# Nanobody variants against a transposon-transfer assisting protein

The target is the transposon-transfer assisting protein from Bacillota.

Target sequence: MDFTGEEKILMMLYSPGDRPGLYQALGEMRGQLEHDEKELRALTDRVMEKLEQMTDEDFDQLDLYPDI

Starting nanobody, numbered sequentially along the chain: DVQLVESGGGLVQPGGSLRLSCAASGFTSRILLMGWFRQAPGKEREFIGAIAVFNGRTYYAVSEKGRFTISRDNSKNTLYLQMNSLRPEDTAVYYCAAATRIPSGLFDPEDYDYWGQGTLVTVSS

Computed backbone of the complex, before any changes:
């Protein structure tokens, strides 16, 4: 499963450290978006769909905490 | 809109420590990421590190080598930068910044849309 740069950043900002927790955090944030935040909503939907298609093990292998 | 005010700068001897503060205030913009940058005389603005507001995770420039620590007091909307083992080359104006949109990277100043006025840190004998 490949993520774009923006998708990785979104996950870095919201992940509590595991796939179910990230999915829940994104879902809660998505529910709080204003109607004109369409780009953030679309990005969030793409990430949530990709999270549904992967295992917890695959998620744990992602490098969401790189040195910069 | 977001307003950022840095404080805590000053003159410090080499090997000393200093803690900078950044008080955030303003309207209901969603702050996603807060960061610290610095600009030394004659140089470009340099990323120090950032903290993700929602999960509290911190990210640091590799060049800092563990001397600096970022933290945030959510109850006071205040971002901190603890600087230890200071050196003359750390002399710079230090800036607090906030991103209200998803950045393309954590370290690019252009991804931060609100900035403080800066606080001067001078490290000298």
């Amino acid at each position: 499963m490949d993520f774009t740069g923006e998708e990785k950043i979104l996950m870095m900002l919201y992940s509590p450290g595991d796939r179910p927790g990230l999915y829940q955090a994104l879902g809660e944030m998505r529910g709080q978006l204003e109607h004109d935040e369409k780009e953030l909503r679309a990005l969030t939907d793409r990430v949530m769909e990709k999270l549904e298609q992967m295992t917890d093990e695959d998620f744990d292998q992602l490098d969401l905490y790189p040195d910069i | 809109d977001v307003q950022l005010v840095e404080s805590g700068g000053g003159l410090v001897q080499p090997g000393g420590s200093l803690r900078l503060s950044c008080a955030a205030s303003g309207f209901t913009s969603r702050i996603l990421l807060m960061g610290w940058f610095r600009q030394a005389p004659g140089k470009e603005r340099e990323f120090i590190g950032a903290i993700a507001v929602f999960n509290g995770r911190t990210y640091y420039a590799v060049s800092e080598k563990g001397r600096f620590t970022i933290s945030r007091d959510n109850s006071k909307n205040t971002l901190y930068l603890q600087m230890n083992s200071l050196r003359p080359e750390d002399t710079a104006v230090y800036y607090c910044a906030a991103a209200t949109r998803i950045p393309s990277g954590l370290f690019d100043p252009e991804d931060y849309d609100y900035w403080g006025q800066g606080t001067l840190v001078t490290v000298s004998s």

All structures and binding effects described here are computed, not measured.

## Step 1: Positions 106 and 107

Mutating leucine 106 to histidine and phenylalanine 107 to serine, both in CDR3, is expected to reduce affinity greatly. In the parent sequence, Leu106 lies against the target's Ile9, Met12 and Ile68, and Phe107 also meets Ile68. The variant cannot be placed reliably. Polar side chains may suit this hydrophobic patch poorly, but this step cannot separate the two mutations.

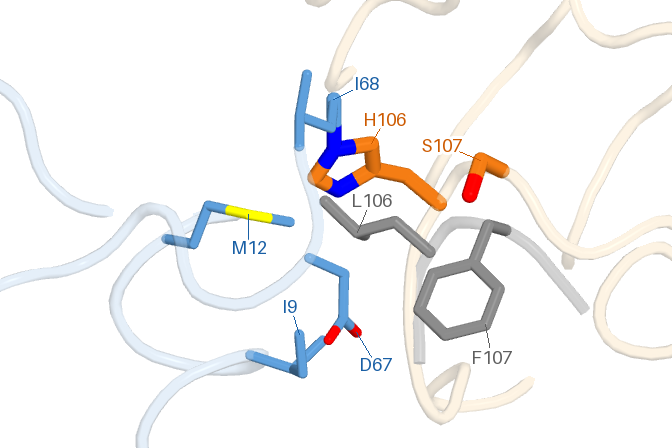
Leucine 106 to histidine and phenylalanine 107 to serine, with old side chains gray, new ones orange, and target Ile9, Met12, Asp67 and Ile68 blue. In every panel, a dashed line is a polar contact in that particular model; the text goes by what most predictions agree on, which may be fewer bonds.

## Step 2: Positions 103 and 105

Proline 103 to leucine with glycine 105 to serine, again in CDR3, gives a predicted gain. Position 103 still rests on target Ile9, and position 105 still only grazes it. Elsewhere, binder Arg57 gains a hydrogen bond to the target's Ser15 backbone, and binder Ile102 trades target Ile9 and Leu10 for Glu39. Replacing proline and glycine may let the loop settle differently. Both mutations enter the parent sequence.

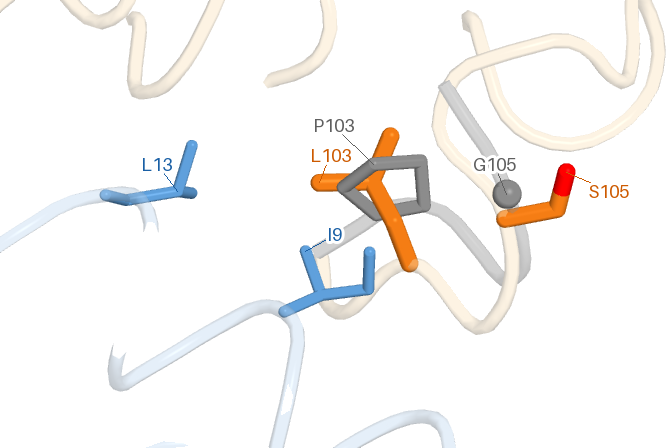
Proline 103 to leucine and glycine 105 to serine, beside target Ile9 and Leu13.

## Step 3: Position 54

In CDR2, phenylalanine 54 to alanine is expected to enhance affinity. The ring contacts target Tyr14 and Ala25, whereas alanine keeps only Tyr14. Losing a contact does not explain a gain, though the ring may be awkward to accommodate. Ala54 is carried forward.

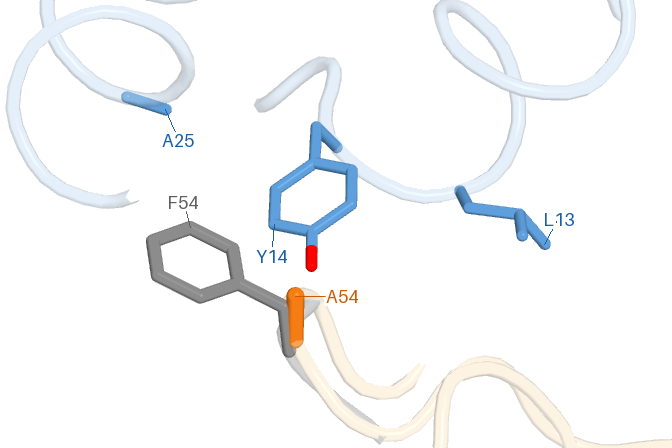
Phenylalanine 54 to alanine, with target Leu13, Tyr14 and Ala25.

## Step 4: Position 59

Tyrosine 59 to valine, in CDR2, is predicted to be harmful. Valine keeps the contact with target Met12 and reaches Ile68, but cannot reproduce tyrosine's hydrogen bond to the Met12 backbone. That loss seems to outweigh new contacts elsewhere, including a hydrogen bond from binder Ser104 to target Glu6. Tyr59 stays.

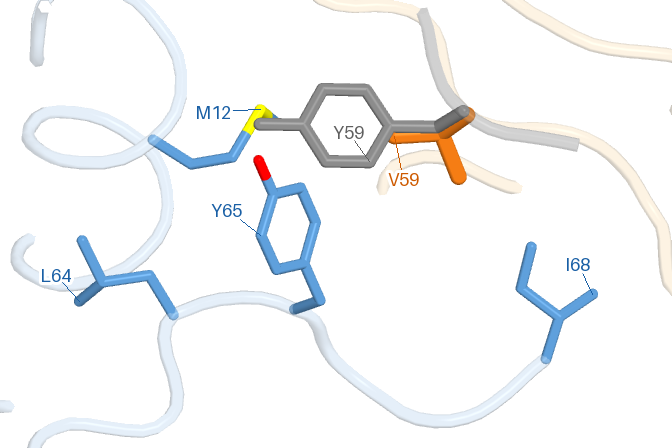
Tyrosine 59 to valine, near target Met12, Leu64, Tyr65 and Ile68.

## Step 5: Positions 57 and 105

With arginine 57 to glycine in CDR2 and serine 105 to lysine in CDR3, the nanobody is expected to be a weaker binder. Arg57 lies along target Tyr65 and hydrogen-bonds to it and to the Ser15 backbone; glycine keeps none of this. Lys105, like serine, only brushes target Ile9. Binder contacts with target Glu39, Asp67 and Ile68 also slip elsewhere. Neither mutation can be blamed alone, and neither is kept.

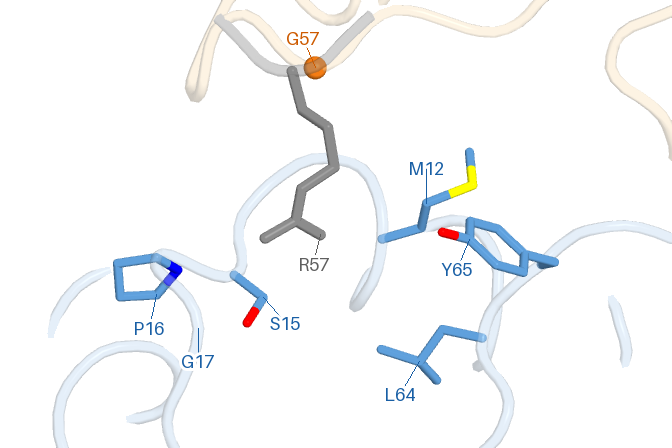
Arginine 57 to glycine, with target residues including Ser15 and Tyr65.

## Step 6: Position 52

A large predicted loss follows from alanine 52 to phenylalanine in CDR2. The alanine methyl sits against target Leu13, and with a ring in its place no dependable binding arrangement emerges. There is probably too little room for a big side chain.

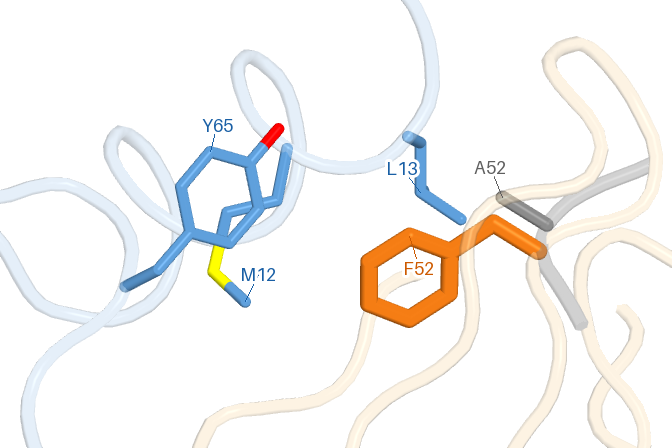
Alanine 52 to phenylalanine, facing target Met12, Leu13 and Tyr65.

## Step 7: Position 30

Arginine 30 to lysine, in CDR1, is predicted to be deleterious. Arginine forms a salt bridge with target Glu37 and a hydrogen bond to the Gln32 backbone, while lysine finds no lasting partner. Positive charge alone appears insufficient, perhaps because the guanidinium group offers more reach and more hydrogen-bond donors.

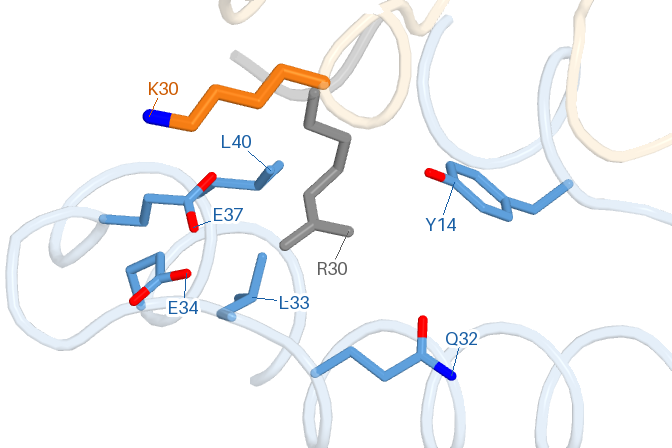
Arginine 30 to lysine, with target residues including Gln32, Glu34 and Glu37.

## Step 8: Position 102

Changing isoleucine 102 to arginine in CDR3 is predicted to be neutral. Isoleucine contacts target Glu6, Glu39, Leu40 and Leu43; arginine gives up the leucines and forms salt bridges with both glutamates. Binder Arg30 meanwhile leaves target Gln32 and Glu37 for Asp36. Charge pairing may roughly repay the lost hydrophobic contact, and the parent sequence is unchanged.

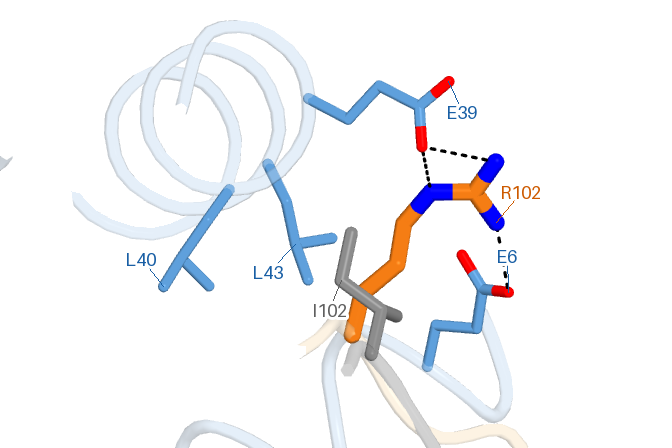
Isoleucine 102 to arginine, among target Glu6, Glu39, Leu40 and Leu43.

## Step 9: Positions 52 and 54

Alanine 52 to leucine together with alanine 54 to serine is expected to reduce affinity sharply. These CDR2 alanines touch target Leu13 and Tyr14 respectively, and the variant has no trustworthy placement. Crowding at position 52 would agree with step 6, although the serine may contribute.

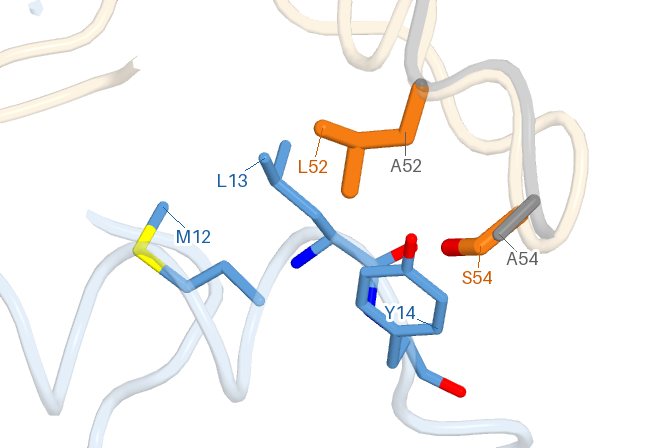
Alanine 52 to leucine and alanine 54 to serine, laid onto the earlier design's pose, with target Met12, Leu13 and Tyr14.

## Step 10: Position 102

Isoleucine 102 to asparagine leaves predicted affinity about the same. Asparagine only skims the target residues that isoleucine rests against, and binder Leu106 loses target Ile9 and Met12, while binder Arg30 picks up target Met29 and Leu33. Taken with step 8, this suggests that close hydrophobic packing at position 102 is dispensable. The parent sequence keeps isoleucine.

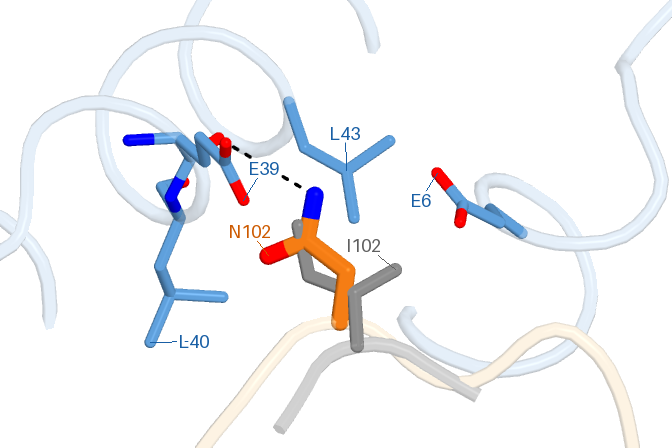
Isoleucine 102 to asparagine, among target Glu6, Glu39, Leu40 and Leu43.

## Step 11: Position 57

The mutation of arginine 57 to glutamine is predicted to be harmless, though it is not adopted. Glutamine loses the interactions with target Ser15 and Tyr65, so these apparently add little overall. The predicted loss in step 5 may therefore reflect glycine's flexibility, the lysine at position 105, or the combination.

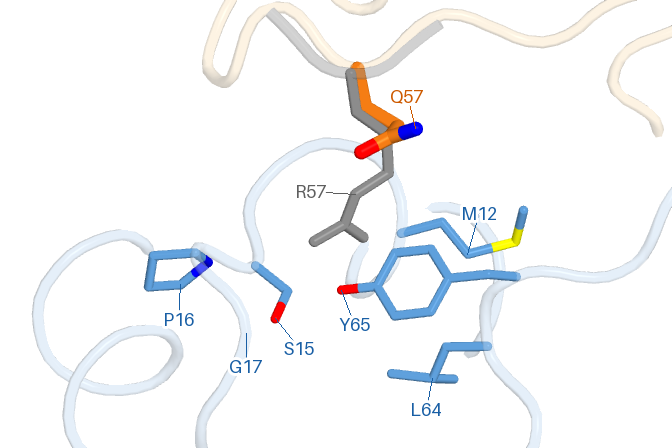
Arginine 57 to glutamine, with target residues including Ser15 and Tyr65.

## Step 12: Position 106

Leucine 106 to arginine is predicted to be very harmful. The CDR3 contacts with target Ile9, Met12 and Ile68 disappear, leaving a glancing approach to Asp67. A charged group is costly to bury among nonpolar side chains, which probably explains why arginine fails to take leucine's place.

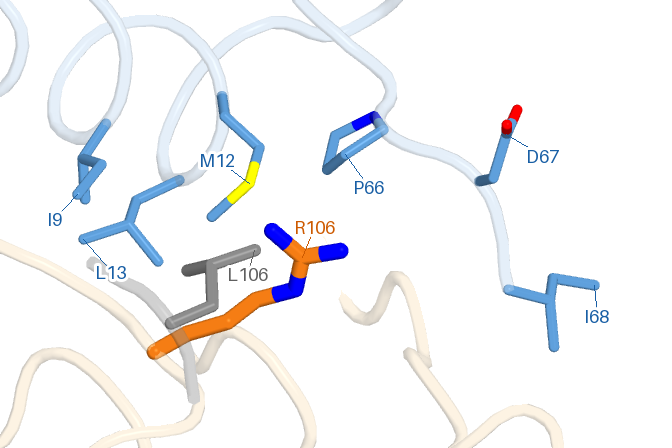
Leucine 106 to arginine, with target residues including Ile9, Met12, Asp67 and Ile68.

## Step 13: Position 106

The variant carrying leucine 106 to lysine is expected to be a much weaker binder. Despite its long aliphatic stem, lysine holds no persistent contact with the target. Both charged replacements thus abandon the same hydrophobic patch, suggesting that Leu106 is an anchor.

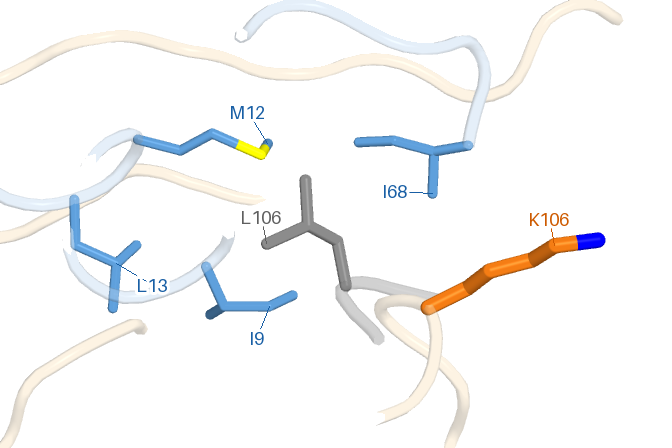
Leucine 106 to lysine, near target Ile9, Met12, Leu13 and Ile68.

## Step 14: Position 32

In CDR1, leucine 32 to tyrosine brings a large predicted loss. Tyrosine preserves leucine's contact with target Tyr14 and adds Leu40, so the contacts do not account for the result. The rigid ring or its hydroxyl may fit poorly here.

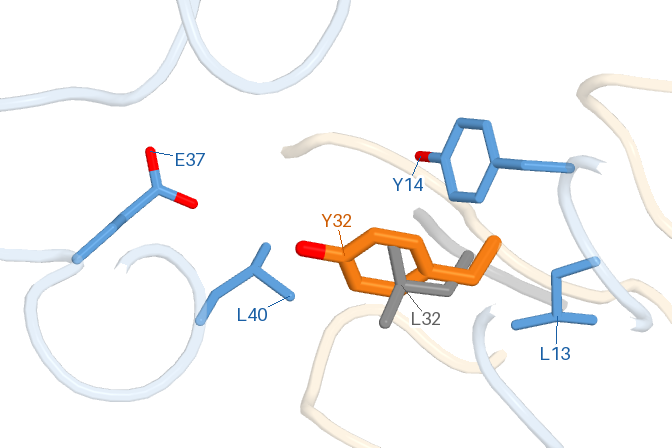
Leucine 32 to tyrosine, beside target Leu13, Tyr14, Glu37 and Leu40.

## Step 15: Positions 52 and 106

Combining alanine 52 to isoleucine with leucine 106 to asparagine is predicted to be strongly deleterious. The modelled complex is too uncertain to read contacts from. One mutation adds bulk where alanine meets target Leu13, and the other puts an amide where leucine meets target Ile9, Met12 and Ile68. Earlier steps make either a plausible cause.

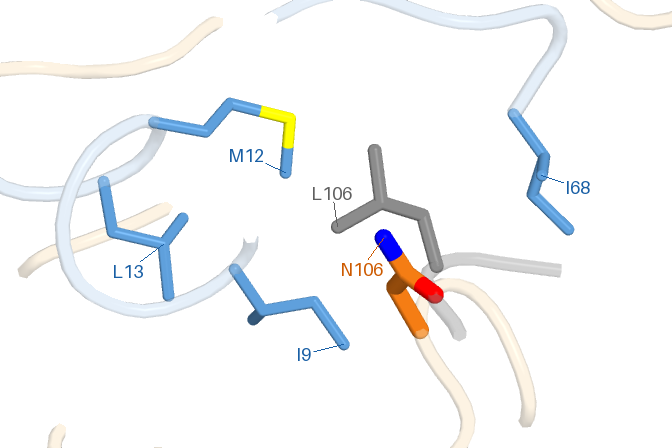
Leucine 106 to asparagine, near target Ile9, Met12, Leu13 and Ile68.

## Step 16: Position 107

On its own, phenylalanine 107 to serine is predicted to be beneficial. Serine retains little of the ring's contact with target Ile68, but binder Tyr59 gains a hydrogen bond to the target's Leu64 backbone. Removing the ring may let the target's C-terminal loop settle better. Ser107 joins the parent sequence, and the histidine at position 106 becomes the likelier culprit in step 1.

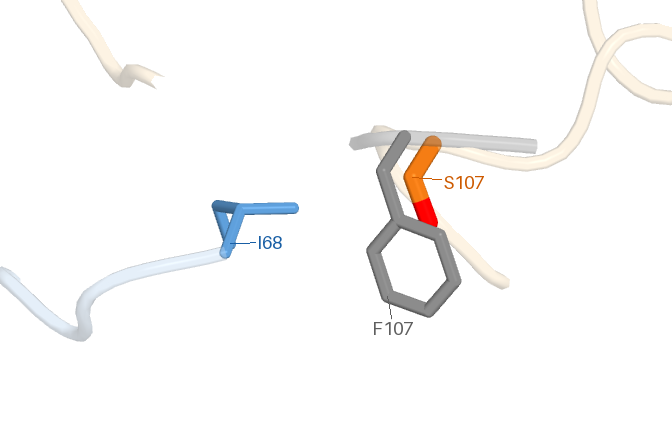
Phenylalanine 107 to serine, next to target Ile68.

## Step 17: Positions 52 and 103

Alanine 52 to leucine with leucine 103 to proline is expected to reduce affinity substantially. Proline, like leucine, contacts target Ile9. Leu52 reaches target Met12 as well as Leu13, but binder Ala54 and Asn55 lose target Tyr14, and Asn55 loses its hydrogen bond to the target's Ser15 backbone. Extra bulk may be levering CDR2 away, though partly undoing step 2 could also matter.

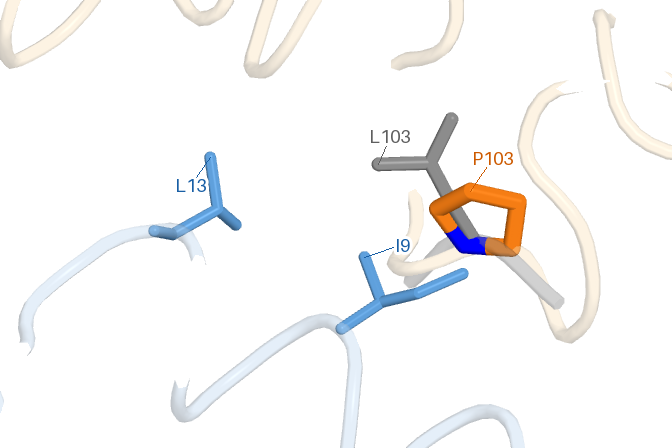
Leucine 103 to proline, beside target Ile9 and Leu13.

## Step 18: Position 55

Mutating asparagine 55 to aspartate in CDR2 produces a severe predicted loss. Asparagine hydrogen-bonds to the target backbone at Met12, Leu13 and Ser15 and leans on Tyr14; aspartate manages only a faint contact with Leu13. The two have nearly the same shape, but a carboxylate cannot donate hydrogen bonds and would probably repel backbone carbonyls. Binder Ala52, Arg57 and Tyr59 lose contacts too.

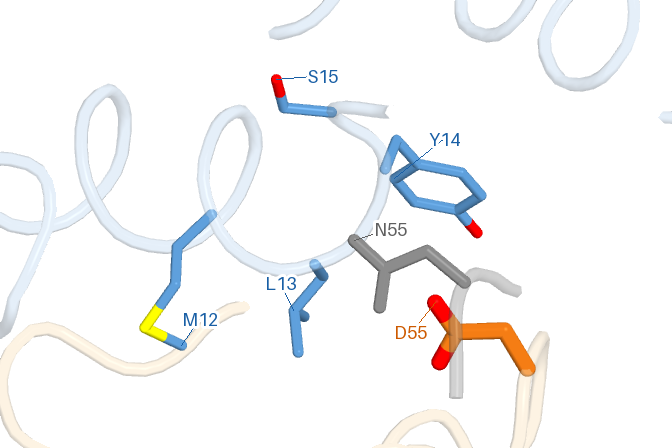
Asparagine 55 to aspartate, with target Met12, Leu13, Tyr14 and Ser15.

## Step 19: Position 30

Arginine 30 to threonine is expected to reduce affinity. In the current parent sequence, arginine only grazes target Glu34 and Glu37, and threonine is similarly loose against Tyr14, Met29, Leu33 and Glu37. These contacts explain little. The cost may lie in weaker attraction to the acidic patch, or in the lost hydrogen bond between binder Tyr59 and target Leu64. Arg30 stays.

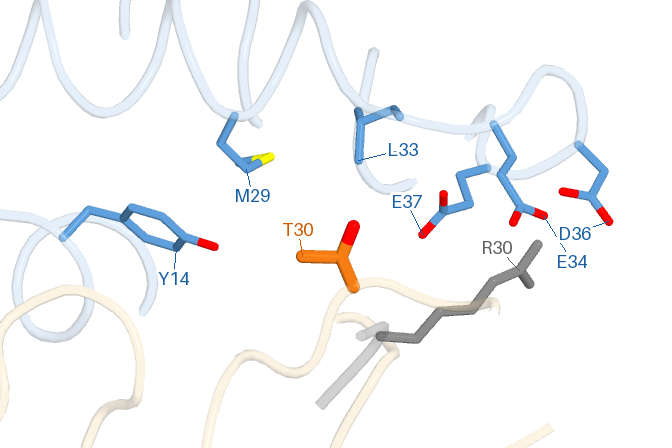
Arginine 30 to threonine, with target Tyr14, Met29, Leu33, Glu34, Asp36 and Glu37.

## The best design and what the target favors

The best design comes from step 16 and is expected to be a much stronger binder than the start. It carries phenylalanine 54 to alanine, proline 103 to leucine, glycine 105 to serine and phenylalanine 107 to serine, and its interface is predicted with confidence.

Final sequence: DVQLVESGGGLVQPGGSLRLSCAASGFTSRILLMGWFRQAPGKEREFIGAIAVANGRTYYAVSEKGRFTISRDNSKNTLYLQMNSLRPEDTAVYYCAAATRILSSLSDPEDYDYWGQGTLVTVSS

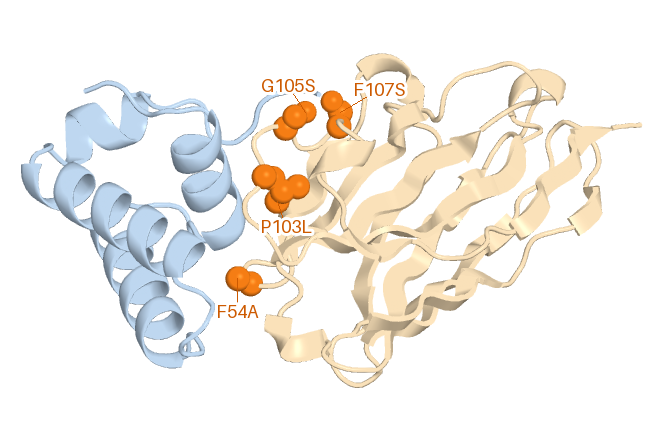
The whole final complex, with the target pale blue, the binder pale orange, and side chains that differ from the start as orange spheres.

The predictions favor a binder centered on the target's stretch from Ile9 to Ser15. They call for an amide at binder position 55 to hydrogen-bond with the backbone where the helix ends, a small alanine at 52 against target Leu13, and a hydrophobic leucine at 106 against target Ile9, Met12 and Ile68.

Around this core they favor tyrosine at 59 for its bonds to the target backbone, leucine at 32, arginine at 30, and Leu103 with Ser105 as a pair. Small side chains do better than phenylalanine at 54 and 107, while 57 tolerates glutamine and 102 accepts arginine or asparagine. The binder's framework residues Phe47, Tyr60, Val62 and Lys65 hold target Asp67 and Ile68 in the model, though no step tests them.

The changes most worth avoiding, on these predictions, are bulk at 52, a carboxylate at 55, tyrosine at 32, and charged or probably any polar side chains at 106.